Engineer: A tryptophan on one of the target's helices marks this site, with nonpolar and acidic side chains around it. The target is a PIN domain-containing protein from Anaerolineaceae, and the binder is a 78-residue minibinder.

Target: MKYCLDANVFIEPSKGWYAFDIAPAFWDALLEWRQKQILCSILPIYDEIVEHKEQNALVRWVKEHGKDFFLPLDEDAWIEFGNIADLVRRRYEDHIAEDFLDCSDPMVIAYARAHGLIVVTEEKWKNEDQKSNGKVGGKKIHIPNVCQLVEVQWISTVEMLRDLKFQFR

Starting binder: MSYKFSFKQRQLIRFLKDQLEKRAKKKYGSSGKGSLSWYLSKAYKLLKELKEEIANEDPSEEESDLIDELIKEVKNFN

Analyst: Every structure and outcome here is a computed prediction, and none is an experimental measurement. That tryptophan is target W78. Binder helix 1 meets it with Q11, L12 and F15, while binder F7 rests against target P44, M107 and the stretch from D102 to S104.

Engineer: The baseline is the best binder so far, and each mutant builds on it. What does Q9E do in helix 1?

Analyst: It is predicted to be neutral, so the baseline stays. Neither glutamine nor glutamate holds a steady contact with the target, which may be why the added charge matters little.

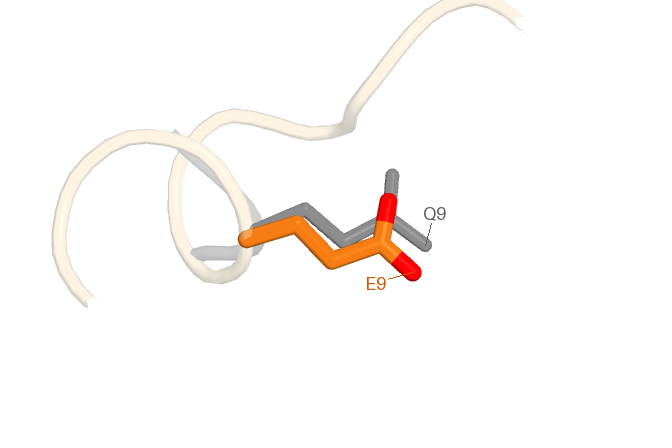
Binder substitution Q9E, old side chain gray and new orange, with no target residue (otherwise blue) near enough to draw. Here and below, any dashes link polar atoms that lie close in one sampled model; the discussion ignores those that don't recur across predictions.

Engineer: And R14K, on the same helix?

Analyst: The modelled interaction gets weaker. Binder R14 lies against target L43 and forms a salt bridge with D47, whereas the mutant cannot be placed reliably. Lysine keeps the charge, so arginine's reach and broad hydrogen-bonding group probably matter too.

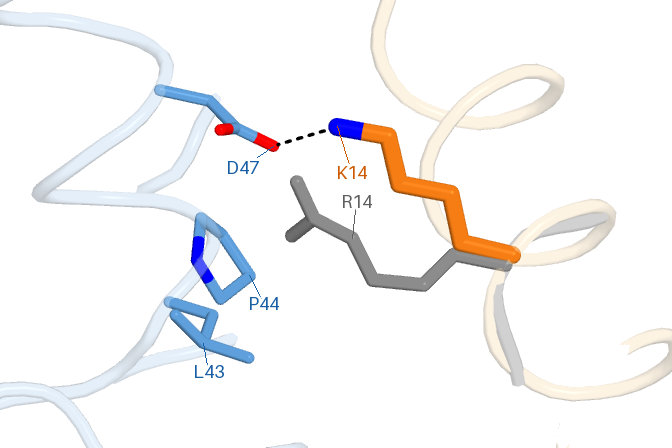
R14K beside target L43, P44 and D47.

Engineer: What about S6A, in the loop before helix 1?

Analyst: It is predicted to impair binding. Alanine lacks the hydroxyl with which serine can hydrogen-bond to target D102. Losing that bond is a plausible cause, though the mutant's position is uncertain.

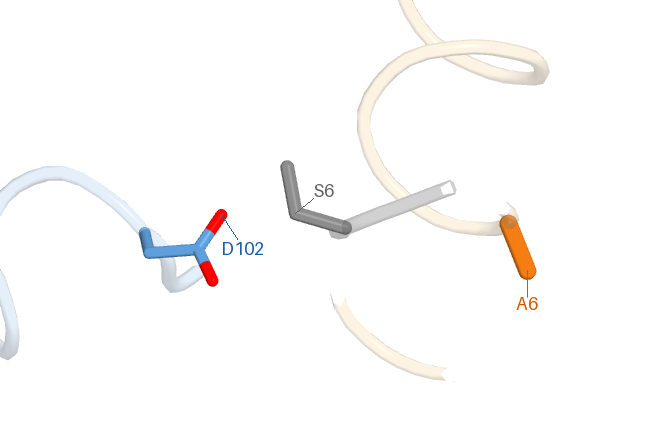
S6A overlaid on the baseline pose, with target D102.

Engineer: How does G29T in a loop fare with Y39F in helix 2?

Analyst: This mutant is superior by the score, and both substitutions enter the baseline. Neither position steadily touches the target before or after. Binder W38 gains a contact with target E75, perhaps through an indirect adjustment, but neither substitution can be credited alone.

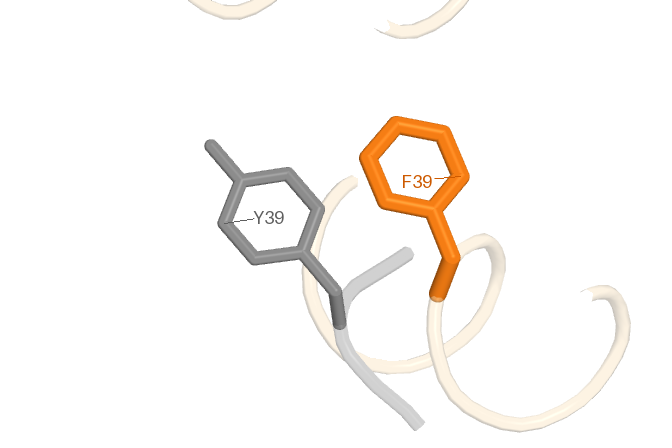
Y39F, with the old binder overlaid on the new pose and no target residue in range.

Engineer: What happens with L12K and F15L, both in helix 1?

Analyst: The predicted effect is strongly negative. Both original residues touch target W78, and F15 also meets target D74 and E75. The mutant has no dependable placement. Adding a charge and removing a ring may spoil the nonpolar cover around the tryptophan.

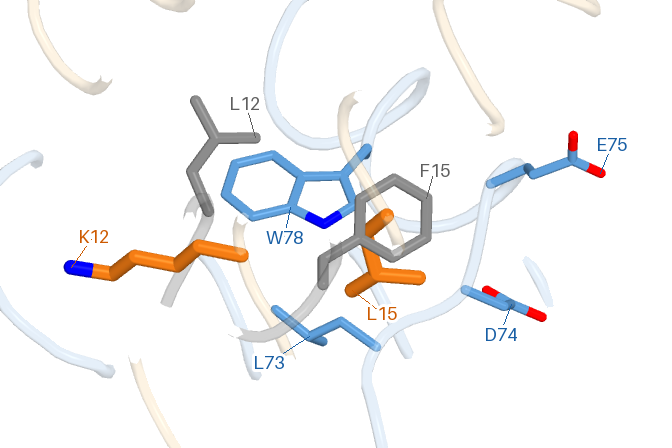
L12K and F15L with target L73, D74, E75 and W78.

Engineer: And F7H with Q11N, also in helix 1?

Analyst: The modelled interaction gets far weaker, and its geometry is unresolved. In the baseline, binder F7 and Q11 both contact target P44 and M107, with hydrogen bonds from the F7 backbone to target D102 and from Q11 to target D47. Histidine may be too polar, or asparagine too short.

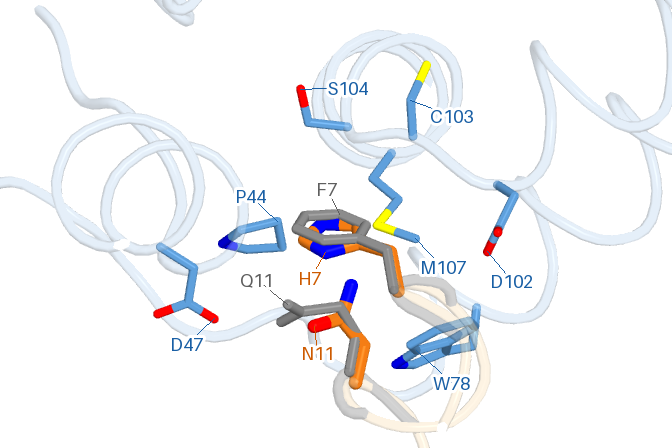
F7H and Q11N overlaid on the baseline pose, with target residues including P44, D47, W78, D102 and M107.

Engineer: What does F15L do alone?

Analyst: It is predicted to be strongly deleterious, again without a trustworthy pose. Leucine probably cannot match the ring's coverage of target D74, E75 and W78. This could account for the earlier pair's loss, leaving the effect of L12K unknown.

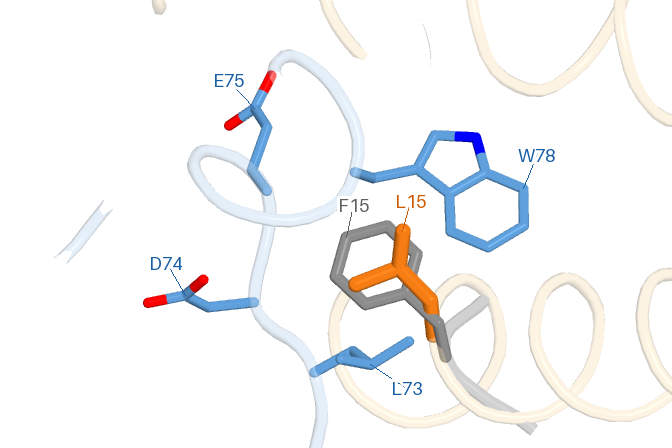
F15L beside target L73, D74, E75 and W78.

Engineer: How about K8Q with F15M, along that helix?

Analyst: The pair is inferior by the score. Binder Q8 keeps target F81, M107 and the backbone bond to D102. It avoids the like charge of target R89 but no longer nestles against D102. Binder M15 retains target D74 and W78 and trades E75 for L73. Elsewhere, binder Q11 loses target W78, while binder W38 gains target I79. Poorer cover of the tryptophan may contribute, though either substitution could be responsible.

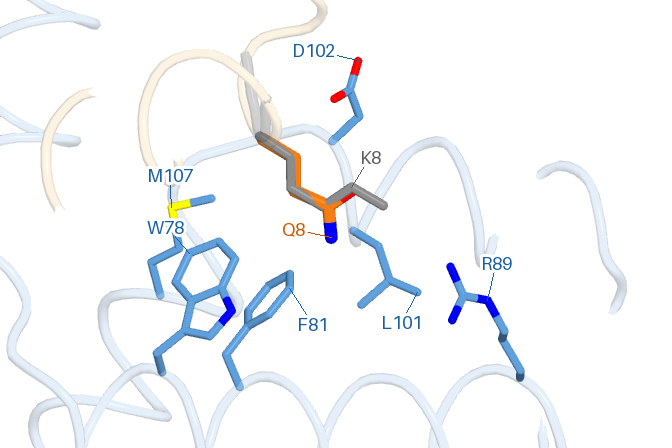
K8Q with target W78, F81, R89, L101, D102 and M107.

Engineer: What comes of Q19F, further along helix 1?

Analyst: It is predicted to improve binding and joins the baseline. Neither side chain makes a lasting target contact, so the effect seems indirect. Binder S30 gains a hydrogen bond to target E75, binder L36 settles against that glutamate, and binder W38 moves from it to target I79.

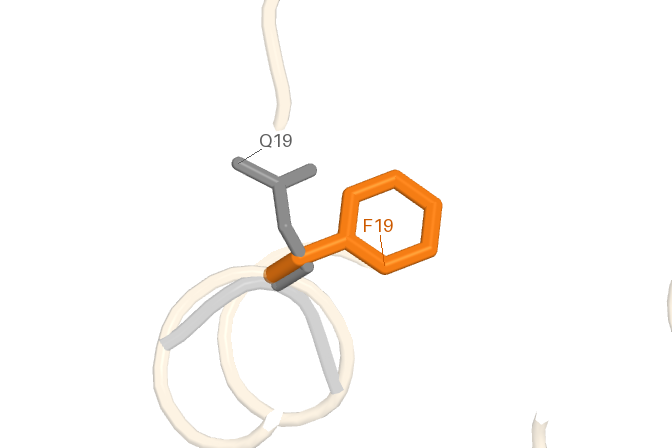
Q19F, with no target residue close enough to show.

Engineer: And Y28K in the loop with K42A in helix 2?

Analyst: The predicted effect is negative. Neither position has a steady target partner in either version. Binder S30 loses its bond to target E75, while binder K8 and F19 gain contacts with target D102 and E75, respectively. These mixed changes do not clearly explain the result.

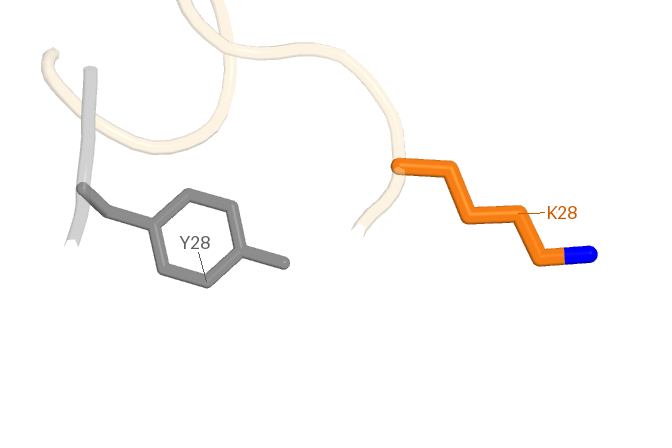
Y28K, with the old binder overlaid on the new pose and no target residue nearby.

Engineer: What about R14D?

Analyst: It is predicted to impair binding severely, and no reliable arrangement emerges. Arginine's salt bridge to target D47 would give way to two opposing acids, and aspartate is probably too short to reach target L43.

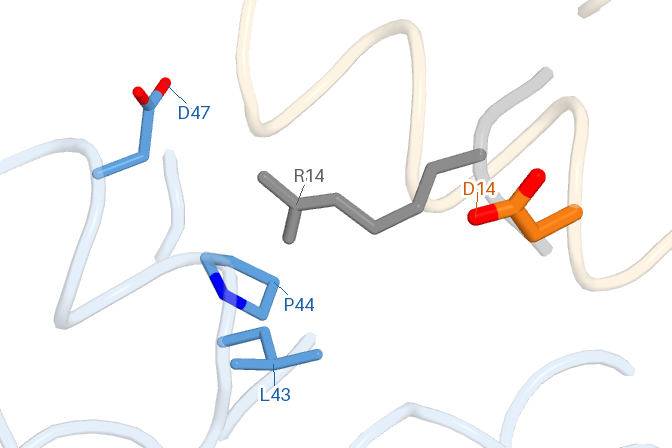
R14D beside target L43, P44 and D47.

Engineer: How does L12Y compare?

Analyst: The modelled interaction gets weaker. Tyrosine touches target W78 as leucine does, but binder F39 loses its baseline contact with that ring, and binder S30 and L36 lose target E75. The bulkier side chain may displace its neighbours.

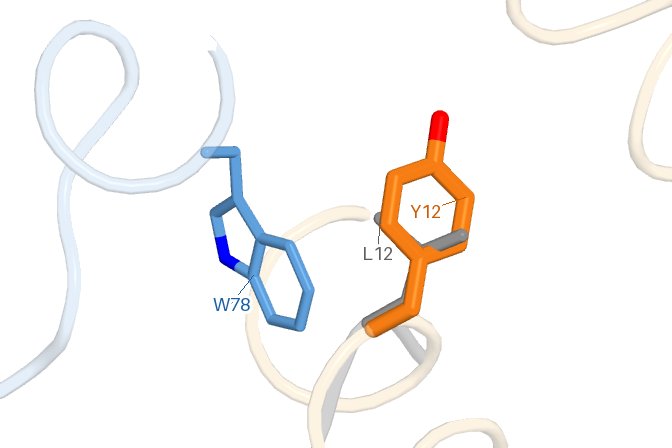
L12Y against target W78.

Engineer: What does R14I do together with W38F in helix 2?

Analyst: This mutant is far inferior by the score, with its placement in doubt. Isoleucine cannot replace the salt bridge to target D47, which fits the other losses at binder position 14. The smaller ring could also alter the contact with target I79, but its share is unknown.

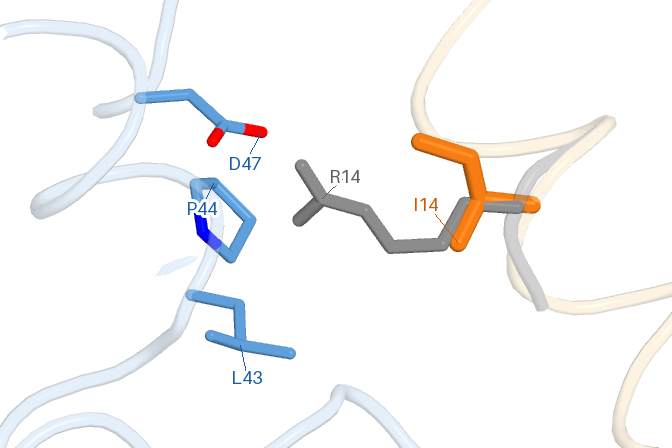
R14I with target L43, P44 and D47.

Engineer: And K8R with R10Y, in helix 1?

Analyst: Together they are predicted to be highly deleterious. In this baseline, binder K8 forms a salt bridge with target E98 and a backbone bond to D102, near the like-charged R89. Binder R10 pairs with target E51. Tyrosine gives up that pairing, and arginine may fit poorly near R89, but the mutant's pose is too uncertain to tell.

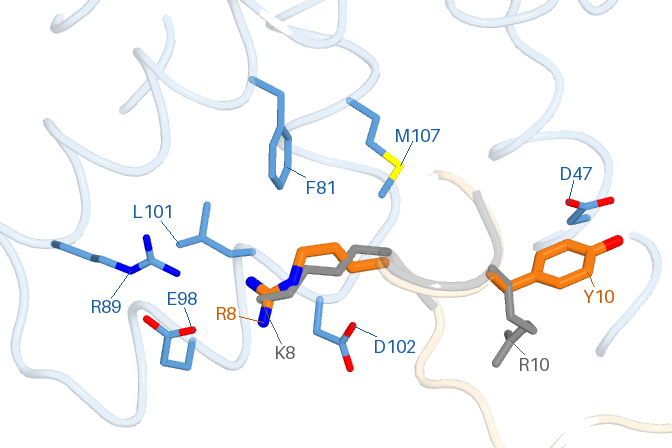
K8R and R10Y with target residues including D47, R89, E98 and D102.

Engineer: What about G34Y in the loop with W38D in helix 2?

Analyst: The modelled interaction gets much stronger, and both are kept. Where glycine has no steady contact, binder Y34 lies against target D76, I79 and E80, with a backbone hydrogen bond to D76 and another hydrogen bond to E80. Binder D38 only grazes I79, the tryptophan's former partner.

Binder K33 gains a salt bridge to target E80, and binder K8 and F19 gain contacts with target D102 and E75. Binder S30 and L36 release target E75, and binder F39 leaves target W78. The new loop contacts plausibly drive the gain, but neither substitution is tested alone.

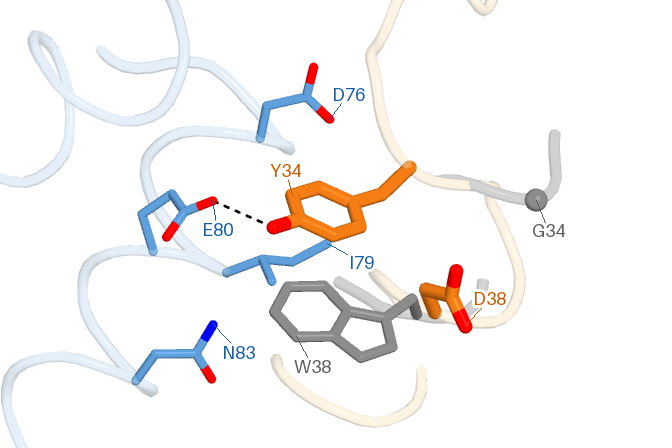
G34Y and W38D, with the old binder overlaid on the new pose, beside target D76, I79, E80 and N83.

Engineer: Which design is best overall?

Analyst: That mutant, carrying Q19F, G29T, G34Y, W38D and Y39F. It is far superior to the start by the score, and its interface is predicted with confidence.

Final binder: MSYKFSFKQRQLIRFLKDFLEKRAKKKYTSSGKYSLSDFLSKAYKLLKELKEEIANEDPSEEESDLIDELIKEVKNFN

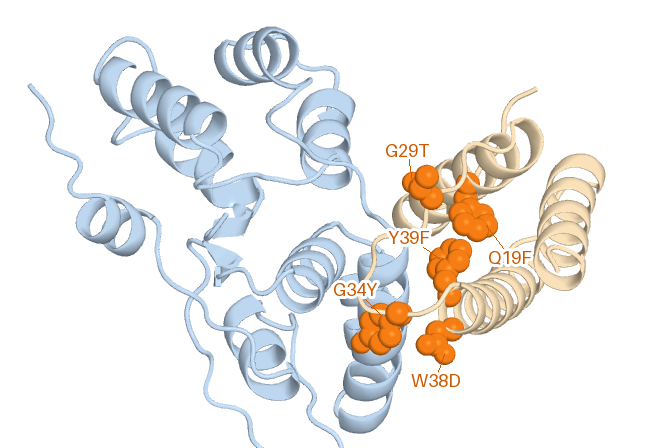
The final complex, target pale blue and binder pale orange, with side chains that differ from the start as orange spheres.

Engineer: What does this target want from a binder?

Analyst: The predictions favor nonpolar contacts bordered by partners for the target's acids. The clearest preferences are binder F15's ring and the compact L12 against target W78, arginine at 14 for target D47, and serine at 6 for target D102. The binder's aromatic F7, polar Q11 and basic K8 and R10 also seem worth keeping, though they change only in paired substitutions.

Beyond helix 1, the predictions favor binder Y34 together with D38, with the tyrosine and binder K33 engaging target D76 and E80. Binder F19 and the T29 and F39 pair are also favored, for less clear reasons. In the final model, helix 2 adds salt bridges from binder K45 to target D86 and from binder E49 and E53 to target R89.

The predictions argue against shrinking binder F15, putting tyrosine at 12, removing the S6 hydroxyl, or replacing R14, even with lysine.